Engineer: This site on a DUF2867 domain-containing protein from Pseudomonadota is largely aliphatic and aromatic, with a few charged groups. A small helical binder has to cover that greasy surface while accommodating the polar residues.

The target sequence is: MTLSKISRAPLPADSLLHQRFETGDFLDCFATEAALGARDAAEIVTDFPGWAQSLVQLRNLLVAPFGLRGDSPDVPDKIGLFPVETETSNEVIAGFDDKHLNFQVSVYADGSRVSVATWVRPHNLGGRAYLATIMPFHIFIVRDALARVGRVDASRARPA

The starting 63-residue minibinder is: DEEDVEFSVSALRRLALIRAFEKGVDPKKVEKNVKKAKKIIKKKGLSKSELAELVYINFFNGQ

The predicted pose of the binder on its target:
Amino acid sequence: MTLSKISRAPLPADSLLHQRFETGDFLDCFATEAALGARDAAEIVTDFPGWAQSLVQLRNLLVAPFGLRGDSPDVPDKIGLFPVETETSNEVIAGFDDKHLNFQVSVYADGSRVSVATWVRPHNLGGRAYLATIMPFHIFIVRDALARVGRVDASRARPA
Amino acid sequence: DEEDVEFSVSALRRLALIRAFEKGVDPKKVEKNVKKAKKIIKKKGLSKSELAELVYINFFNGQ
């Protein structure tokens, strides 16, 4: 078993995500031991290995009946597809608000742990159905992303 | 593997049908594209990670 210590964890006390959370919102948080900074960790977490043109083509096929141009906002500061909303020395918060739900990911680093928290506020029944549908994939994505953070952290610790 | 493909395609179909209902798009048109996507997924041999990513990015770009 090669799992680093990825565990469900409380949202870090200093996380700015606390300012958004209200009763009824979805919130989860997972953490792993890593010394990476928040921005470095955020880049790893949102760098999907299958983000190649072929996955974009498949996605575009699926949204074509709706006439949607499925691109992220044209803003200069993003991690992966996610516009960065807030960045401090210890935290990157990124996400979007669409007609189904408001979605934010927080990547927090304190020097010894990296925490990834996800906050979601569904706007309607469709948003709730979306959230329920993606939940198993979300959990897998977050745990896999933290495993990648742990691997990158470990490789940087090796003597060069 | 085949179970991961079926699970992921089922999720993609559900997301697409929710959107079709909300936007008044013909669900047969959506199902046609989902079938095309399934064939491409099987041909490419996408990993479990890639399947999960596909479902996840569909969620973000679907509005």

Analyst: All structures and binding effects here are predicted, not measured. Substitutions are always in the binder, and the residues they touch are the target's.

Engineer: The first round makes R19G and E53Q. In helix 1, binder Arg19 touches Phe66 and hydrogen-bonds to Tyr130. In helix 3, Glu53 touches Phe48 and bonds to the Gly50 backbone. What happens?

Analyst: Binding is about as likely, by the model, so the start remains the working design. Both new residues only graze the target, which suggests neither hydrogen bond is essential.

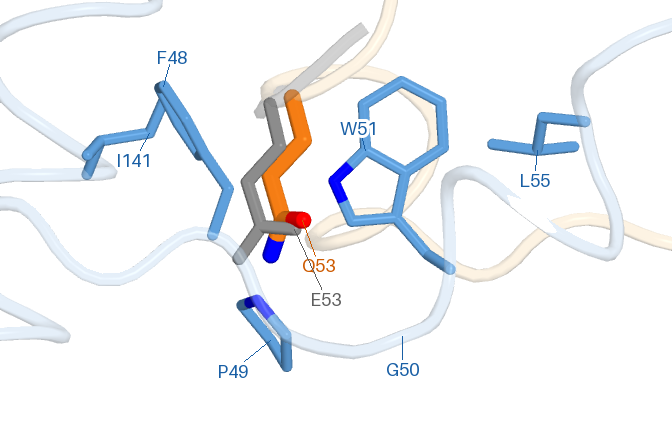
E53Q near target Phe48 and Gly50, with the old side chain gray, the new one orange and target residues blue. Throughout, dashed lines are the polar contacts of just the one model drawn; the discussion ignores those that don't recur across predictions.

Engineer: What about I18L, E53Q, N61S and Q63H? Binder Ile18 meets Ala129 and Tyr130, and Glu53 is as before. In the tail, Asn61 hydrogen-bonds to Arg59 and the Gly70 and Asp71 backbone, while Gln63 touches Asp98.

Analyst: The set is computed to be favorable and becomes the working design. Leu18 keeps the same partners, Gln53 lies against Phe48 and Trp51, and Ser61 makes little contact. His63 touches Phe96 and hydrogen-bonds to Asp98, and binder Glu22 gains a bond to Tyr130. These bonds may help, but no substitution is isolated.

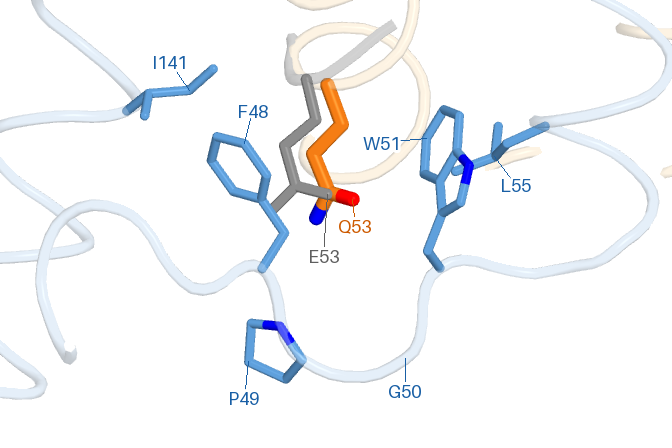
E53Q beside target Phe48 and Trp51.

Engineer: Next are R19F, K48Y, V55Y and F60I. Binder Arg19 now touches Phe66 and Leu68. Along helix 3, Lys48 meets Phe140, Val55 meets Phe137, and Phe60 sits among Phe82, Phe96 and Phe103.

Analyst: This variant is far less likely to bind, by the model, and has no reliable placement. Crowding at 55 or losing the ring at 60 could be responsible.

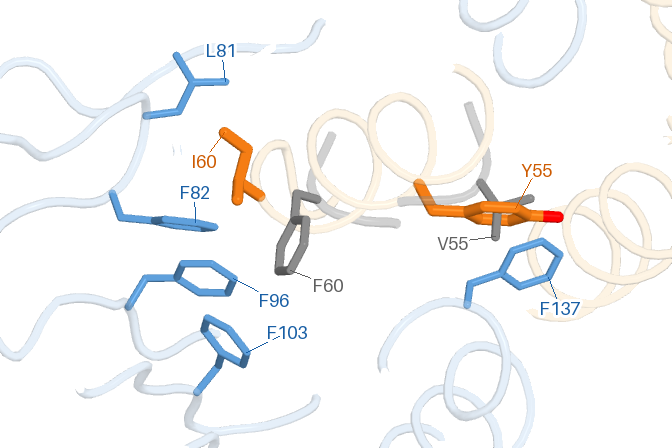
F60I and V55Y with target Phe82, Phe96, Phe103 and Phe137.

Engineer: And E22N with V55R? Binder Glu22 touches Lys99 and hydrogen-bonds to His100 and Tyr130, while Val55 rests against Phe137.

Analyst: The pair is computed to be strongly unfavorable, and its bound position is uncertain. Asparagine may be too short for those bonds, and arginine may bury a charge.

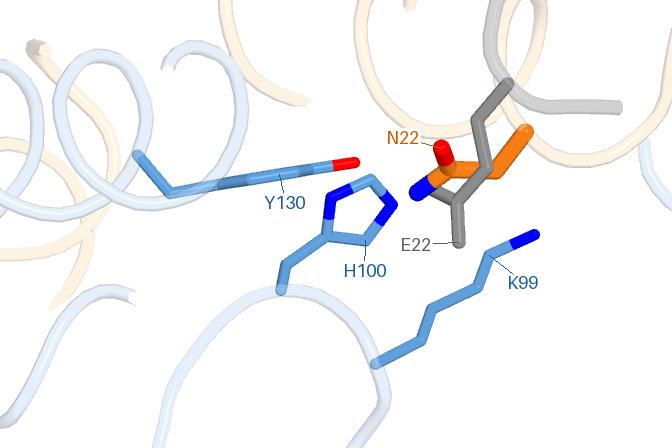
E22N, overlaid on the earlier design's pose, near target Lys99, His100 and Tyr130.

Engineer: Helix 2 gets N33Q and I40V. Binder Asn33 hydrogen-bonds to the Leu61 backbone, and Ile40 touches Leu58.

Analyst: The computed effect is neutral, and the working design stays. Gln33 keeps the bond and Val40 still reaches Leu58, so both apparently do the same jobs.

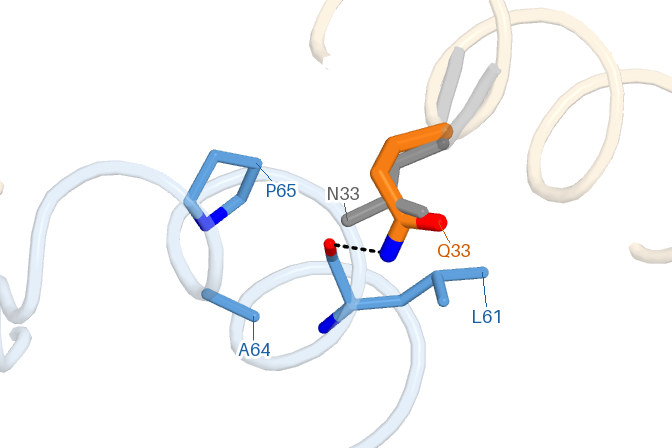
N33Q beside target Leu61 and Pro65.

Engineer: How do A20F and K36F fare? Binder Ala20 grazes Phe66, and Lys36 lies along Leu61.

Analyst: By the model, binding becomes much less likely. The rings contact those same partners, but binder Leu15 loses Ile134, Arg19 loses Phe66, and Glu22 loses its Tyr130 bond. The added bulk may displace helix 1.

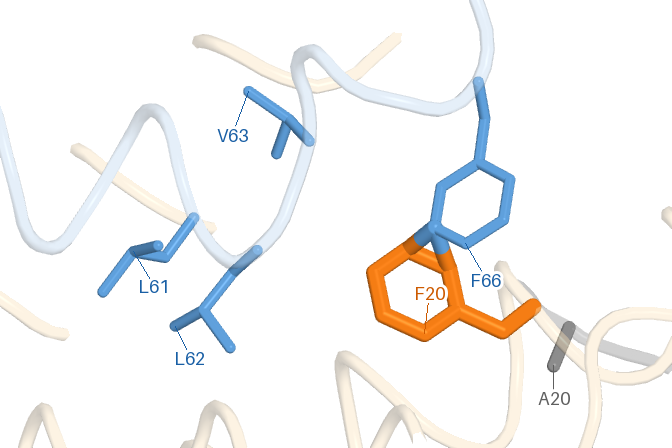
A20F near target Leu62 and Phe66.

Engineer: Then come V30F and F59P. Binder Val30 touches Phe66, while Phe59 nestles among Phe96, Leu101, Phe103, Tyr130 and Ile134.

Analyst: They are computed to be very unfavorable. Phe30 still meets Phe66, but Pro59 touches only Val63. Proline probably empties the pocket and may distort helix 3.

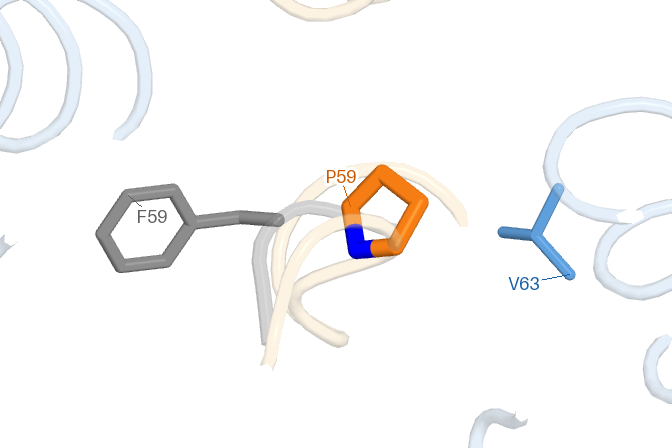
F59P near target Val63, with the old binder overlaid on the new pose.

Engineer: What of R19A, S49E, E50Q and I57T? Binder Arg19 touches Phe66 and Leu68, Ser49 grazes Phe140, Glu50 meets Leu55, and Ile57 contacts Phe48, Trp51 and Leu81.

Analyst: That design is less likely to bind, by the model. Ala19 makes little contact, Gln50 moves to Trp51, Thr57 loses Trp51, and Glu49 sits beside Asp144. Charge repulsion and a polar group in a greasy spot are both plausible costs.

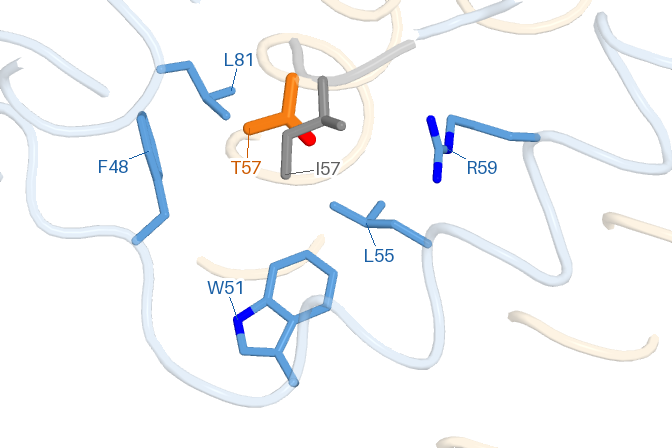
I57T among target Phe48, Trp51 and Leu81.

Engineer: This round combines A16M, N33T, F59N and F60Y. Binder Ala16 grazes Phe66, Asn33 bonds to Leu61, and both phenylalanines occupy the aromatic patch around target Phe96.

Analyst: The combination is computed to be unfavorable. Met16 and Thr33 gain contact with Leu62, but Asn59 and Tyr60 hardly reach the target. Vacating the aromatic patch likely outweighs the gains.

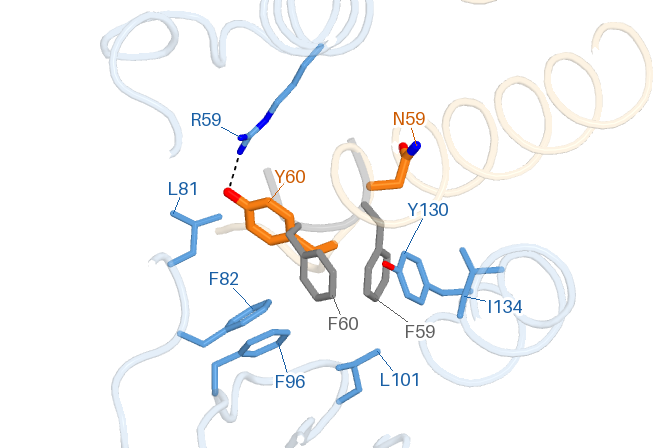
F60Y and F59N with target Phe82, Phe96 and Tyr130.

Engineer: And L15H with A52V? Binder Leu15 touches Tyr130, Thr133 and Ile134, and Ala52 meets Phe140 and Ile141.

Analyst: The modelled likelihood of binding is essentially unchanged, and neither is kept. His15 retains only Tyr130, while Val52 adds Phe137. Binder Phe59 also loses Phe96 and Leu101, so the contacts don't fully explain the tie.

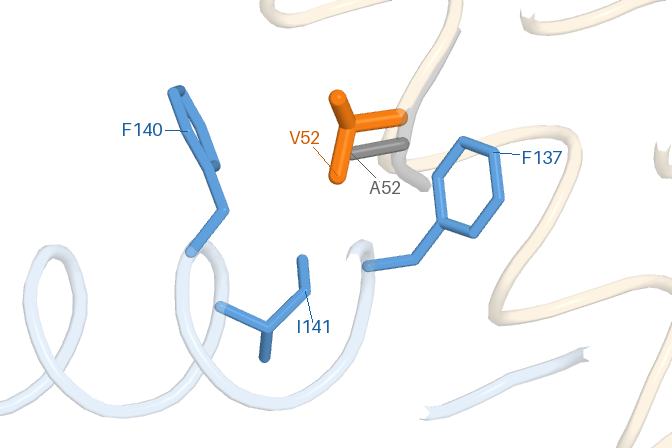
A52V beside target Phe137, Phe140 and Ile141.

Engineer: Next are L12A and F60T. Binder Leu12 touches Leu62, and Phe60 contacts Phe82, Phe96 and Phe103.

Analyst: Binding is far less likely, by the model. Ala12 has no stable partner and Thr60 keeps only Phe82. Both probably leave hydrophobic surface uncovered.

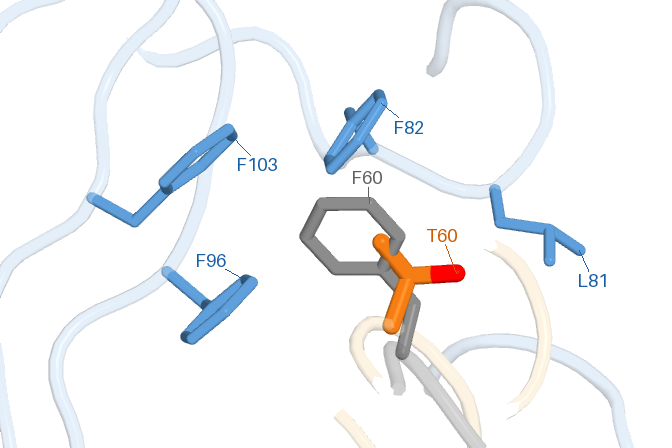
F60T among target Phe82, Phe96 and Phe103.

Engineer: L18I and H63Q restore two starting residues. Binder Leu18 touches Ala129 and Tyr130, while His63 meets Phe96 and bonds to Asp98. What follows?

Analyst: The reversal is computed to be unfavorable. Ile18 keeps its partners, but Gln63 only brushes Asp98, and binder Glu22 loses its Tyr130 bond. At least one of Leu18 and His63 therefore seems useful.

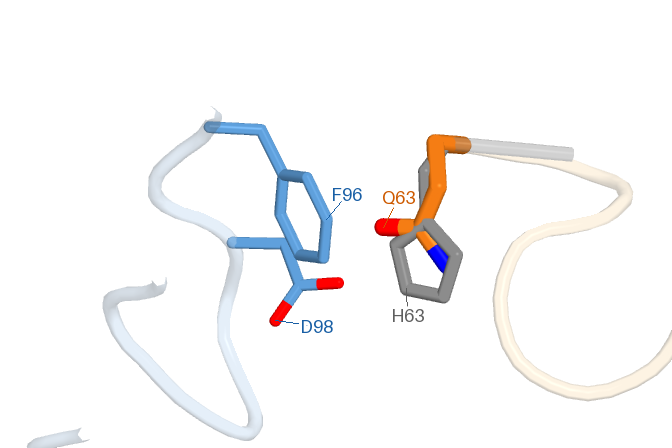
H63Q beside target Phe96 and Asp98.

Engineer: How about S49R and E50Q? Binder Ser49 grazes Phe140, and Glu50 touches Leu55.

Analyst: This variant is more likely to bind, by the model, and becomes the working design. Arg49 lies against Phe140 and forms a salt bridge with Asp144, while Gln50 covers Trp51 and Leu55. Charge pairing would also fit the earlier S49E result, though neither round isolates position 49.

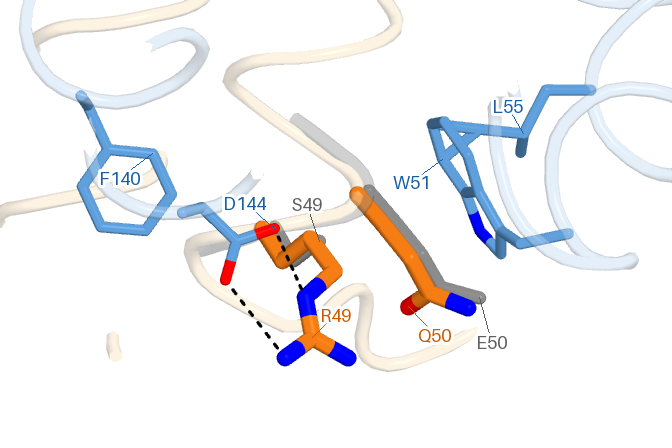
S49R and E50Q with target Trp51, Leu55, Phe140 and Asp144.

Engineer: Now come S8A and I57V. Binder Ser8 brushes Phe137, and Ile57 touches Phe48, Arg59 and Leu81.

Analyst: Together they are computed to be unfavorable. Ala8 still brushes Phe137, but Val57 keeps only Phe48. As with threonine, the shorter side chain may underfill this spot.

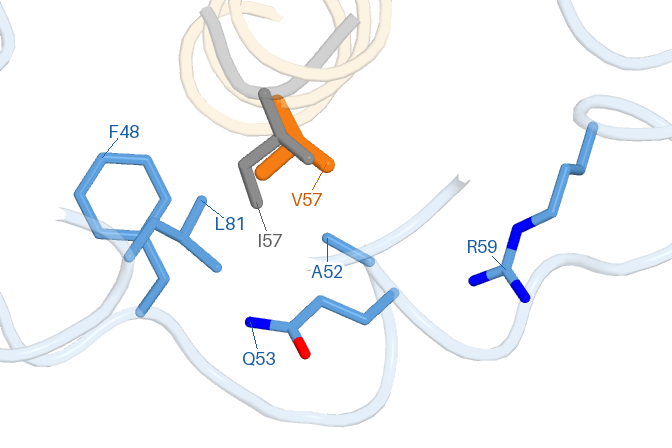
I57V near target Phe48, Arg59 and Leu81.

Engineer: What about L15M, A16S, V25T and A37N? Binder Leu15 touches Tyr130, Thr133 and Ile134, and Ala16 grazes Phe66. Val25, in a loop, meets Pro65 and Phe66, and Ala37 meets Leu62.

Analyst: The model makes binding much less likely. Met15 keeps only Tyr130, and Ser16 and Thr25 lack lasting contacts. Asn37 bonds to the Leu62 backbone, which apparently cannot repay the lost nonpolar packing.

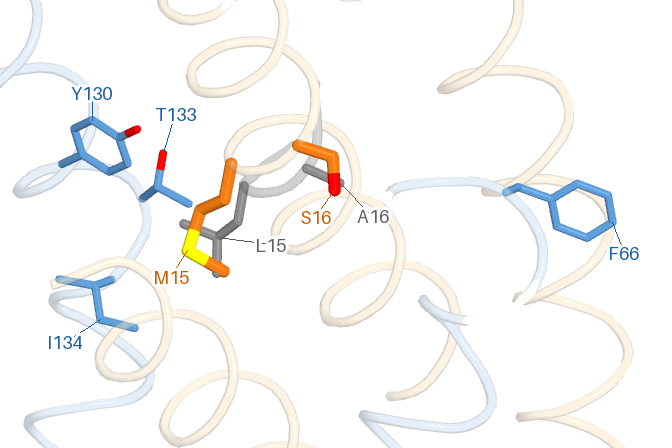
L15M and A16S with target Phe66, Tyr130, Thr133 and Ile134.

Engineer: Another round joins L18I and H63Q with R19A and K29I. Binder Leu18 and His63 have the partners described earlier, Arg19 touches Phe66, and Lys29 grazes Pro65.

Analyst: This set is computed to be unfavorable. Ile18 and Ala19 keep their partners, and Ile29 settles against Pro65. Gln63 touches Phe96 and Asp98 without the hydrogen bond, and binder Glu22 loses its Tyr130 bond. Those recurring losses may explain it.

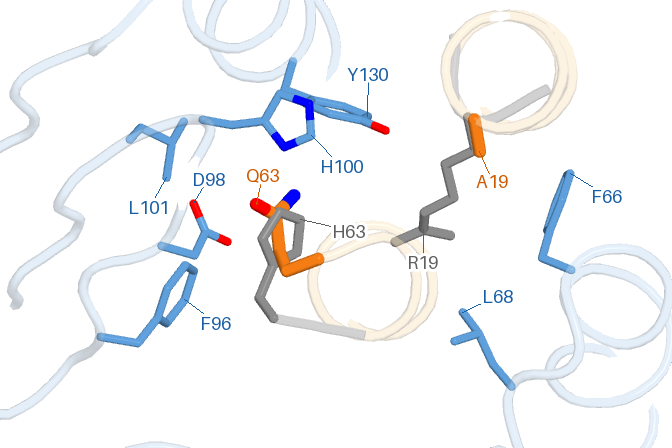
H63Q and R19A with target Phe66, Phe96 and Asp98.

Engineer: And A16L with R19G? Binder Ala16 skims Phe66, and Arg19 rests against it.

Analyst: The pair is less likely to bind, by the model. Leu16 reaches Leu62 and Phe66, and the Gly19 backbone bonds to Tyr130, but binder Glu22 loses its own Tyr130 bond and Lys23 loses Phe66. Since R19G is tolerated in the first round, bulk at 16 is the likelier cause.

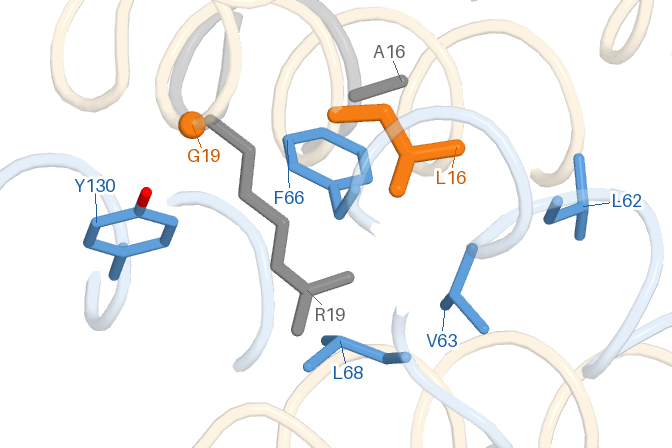
R19G and A16L near target Leu62, Phe66 and Tyr130.

Engineer: Which design comes out best overall?

Analyst: The one carrying I18L, S49R, E50Q, E53Q, N61S and Q63H. By the model, it is far more likely to bind than the start, and its interface is confidently predicted.

Its sequence is: DEEDVEFSVSALRRLALLRAFEKGVDPKKVEKNVKKAKKIIKKKGLSKRQLAQLVYINFFSGH

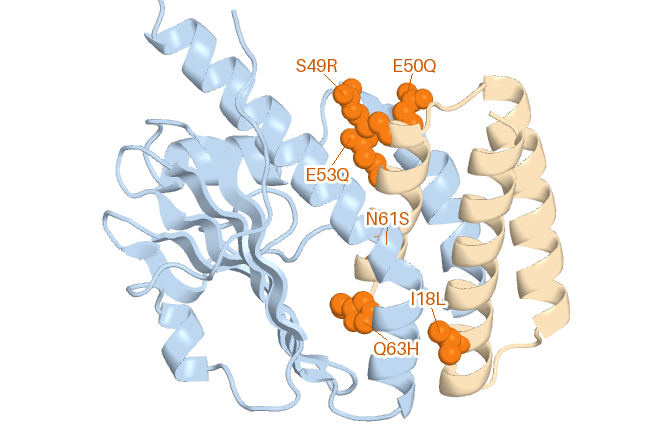
The final complex, with the target pale blue, the binder pale orange and side chains that differ from the start as orange spheres.

Engineer: So what does this target want from a binder?

Analyst: The predictions favor a hydrophobic face on helix 3: phenylalanines at 59 and 60 for the patch around target Phe96, isoleucine at 57 for target Phe48 and Leu81, and compact valine at 55 against target Phe137. Binder Tyr56 bonds to target His138 but is never varied. Binder Leu12 and Val25 extend the nonpolar cover to target Leu62 and Phe66.

Around that core, they favor matched polar partners: binder Arg49 for target Asp144, His63 for target Asp98, and Glu22 for target His100 and Tyr130, with binder Leu18 alongside. They disfavor bulk at binder positions 16, 20 and 55, negative charge at 49, shorter side chains at 57, and replacing the phenylalanine at 59 or 60. Because every round changes several residues, each of these preferences remains an inference.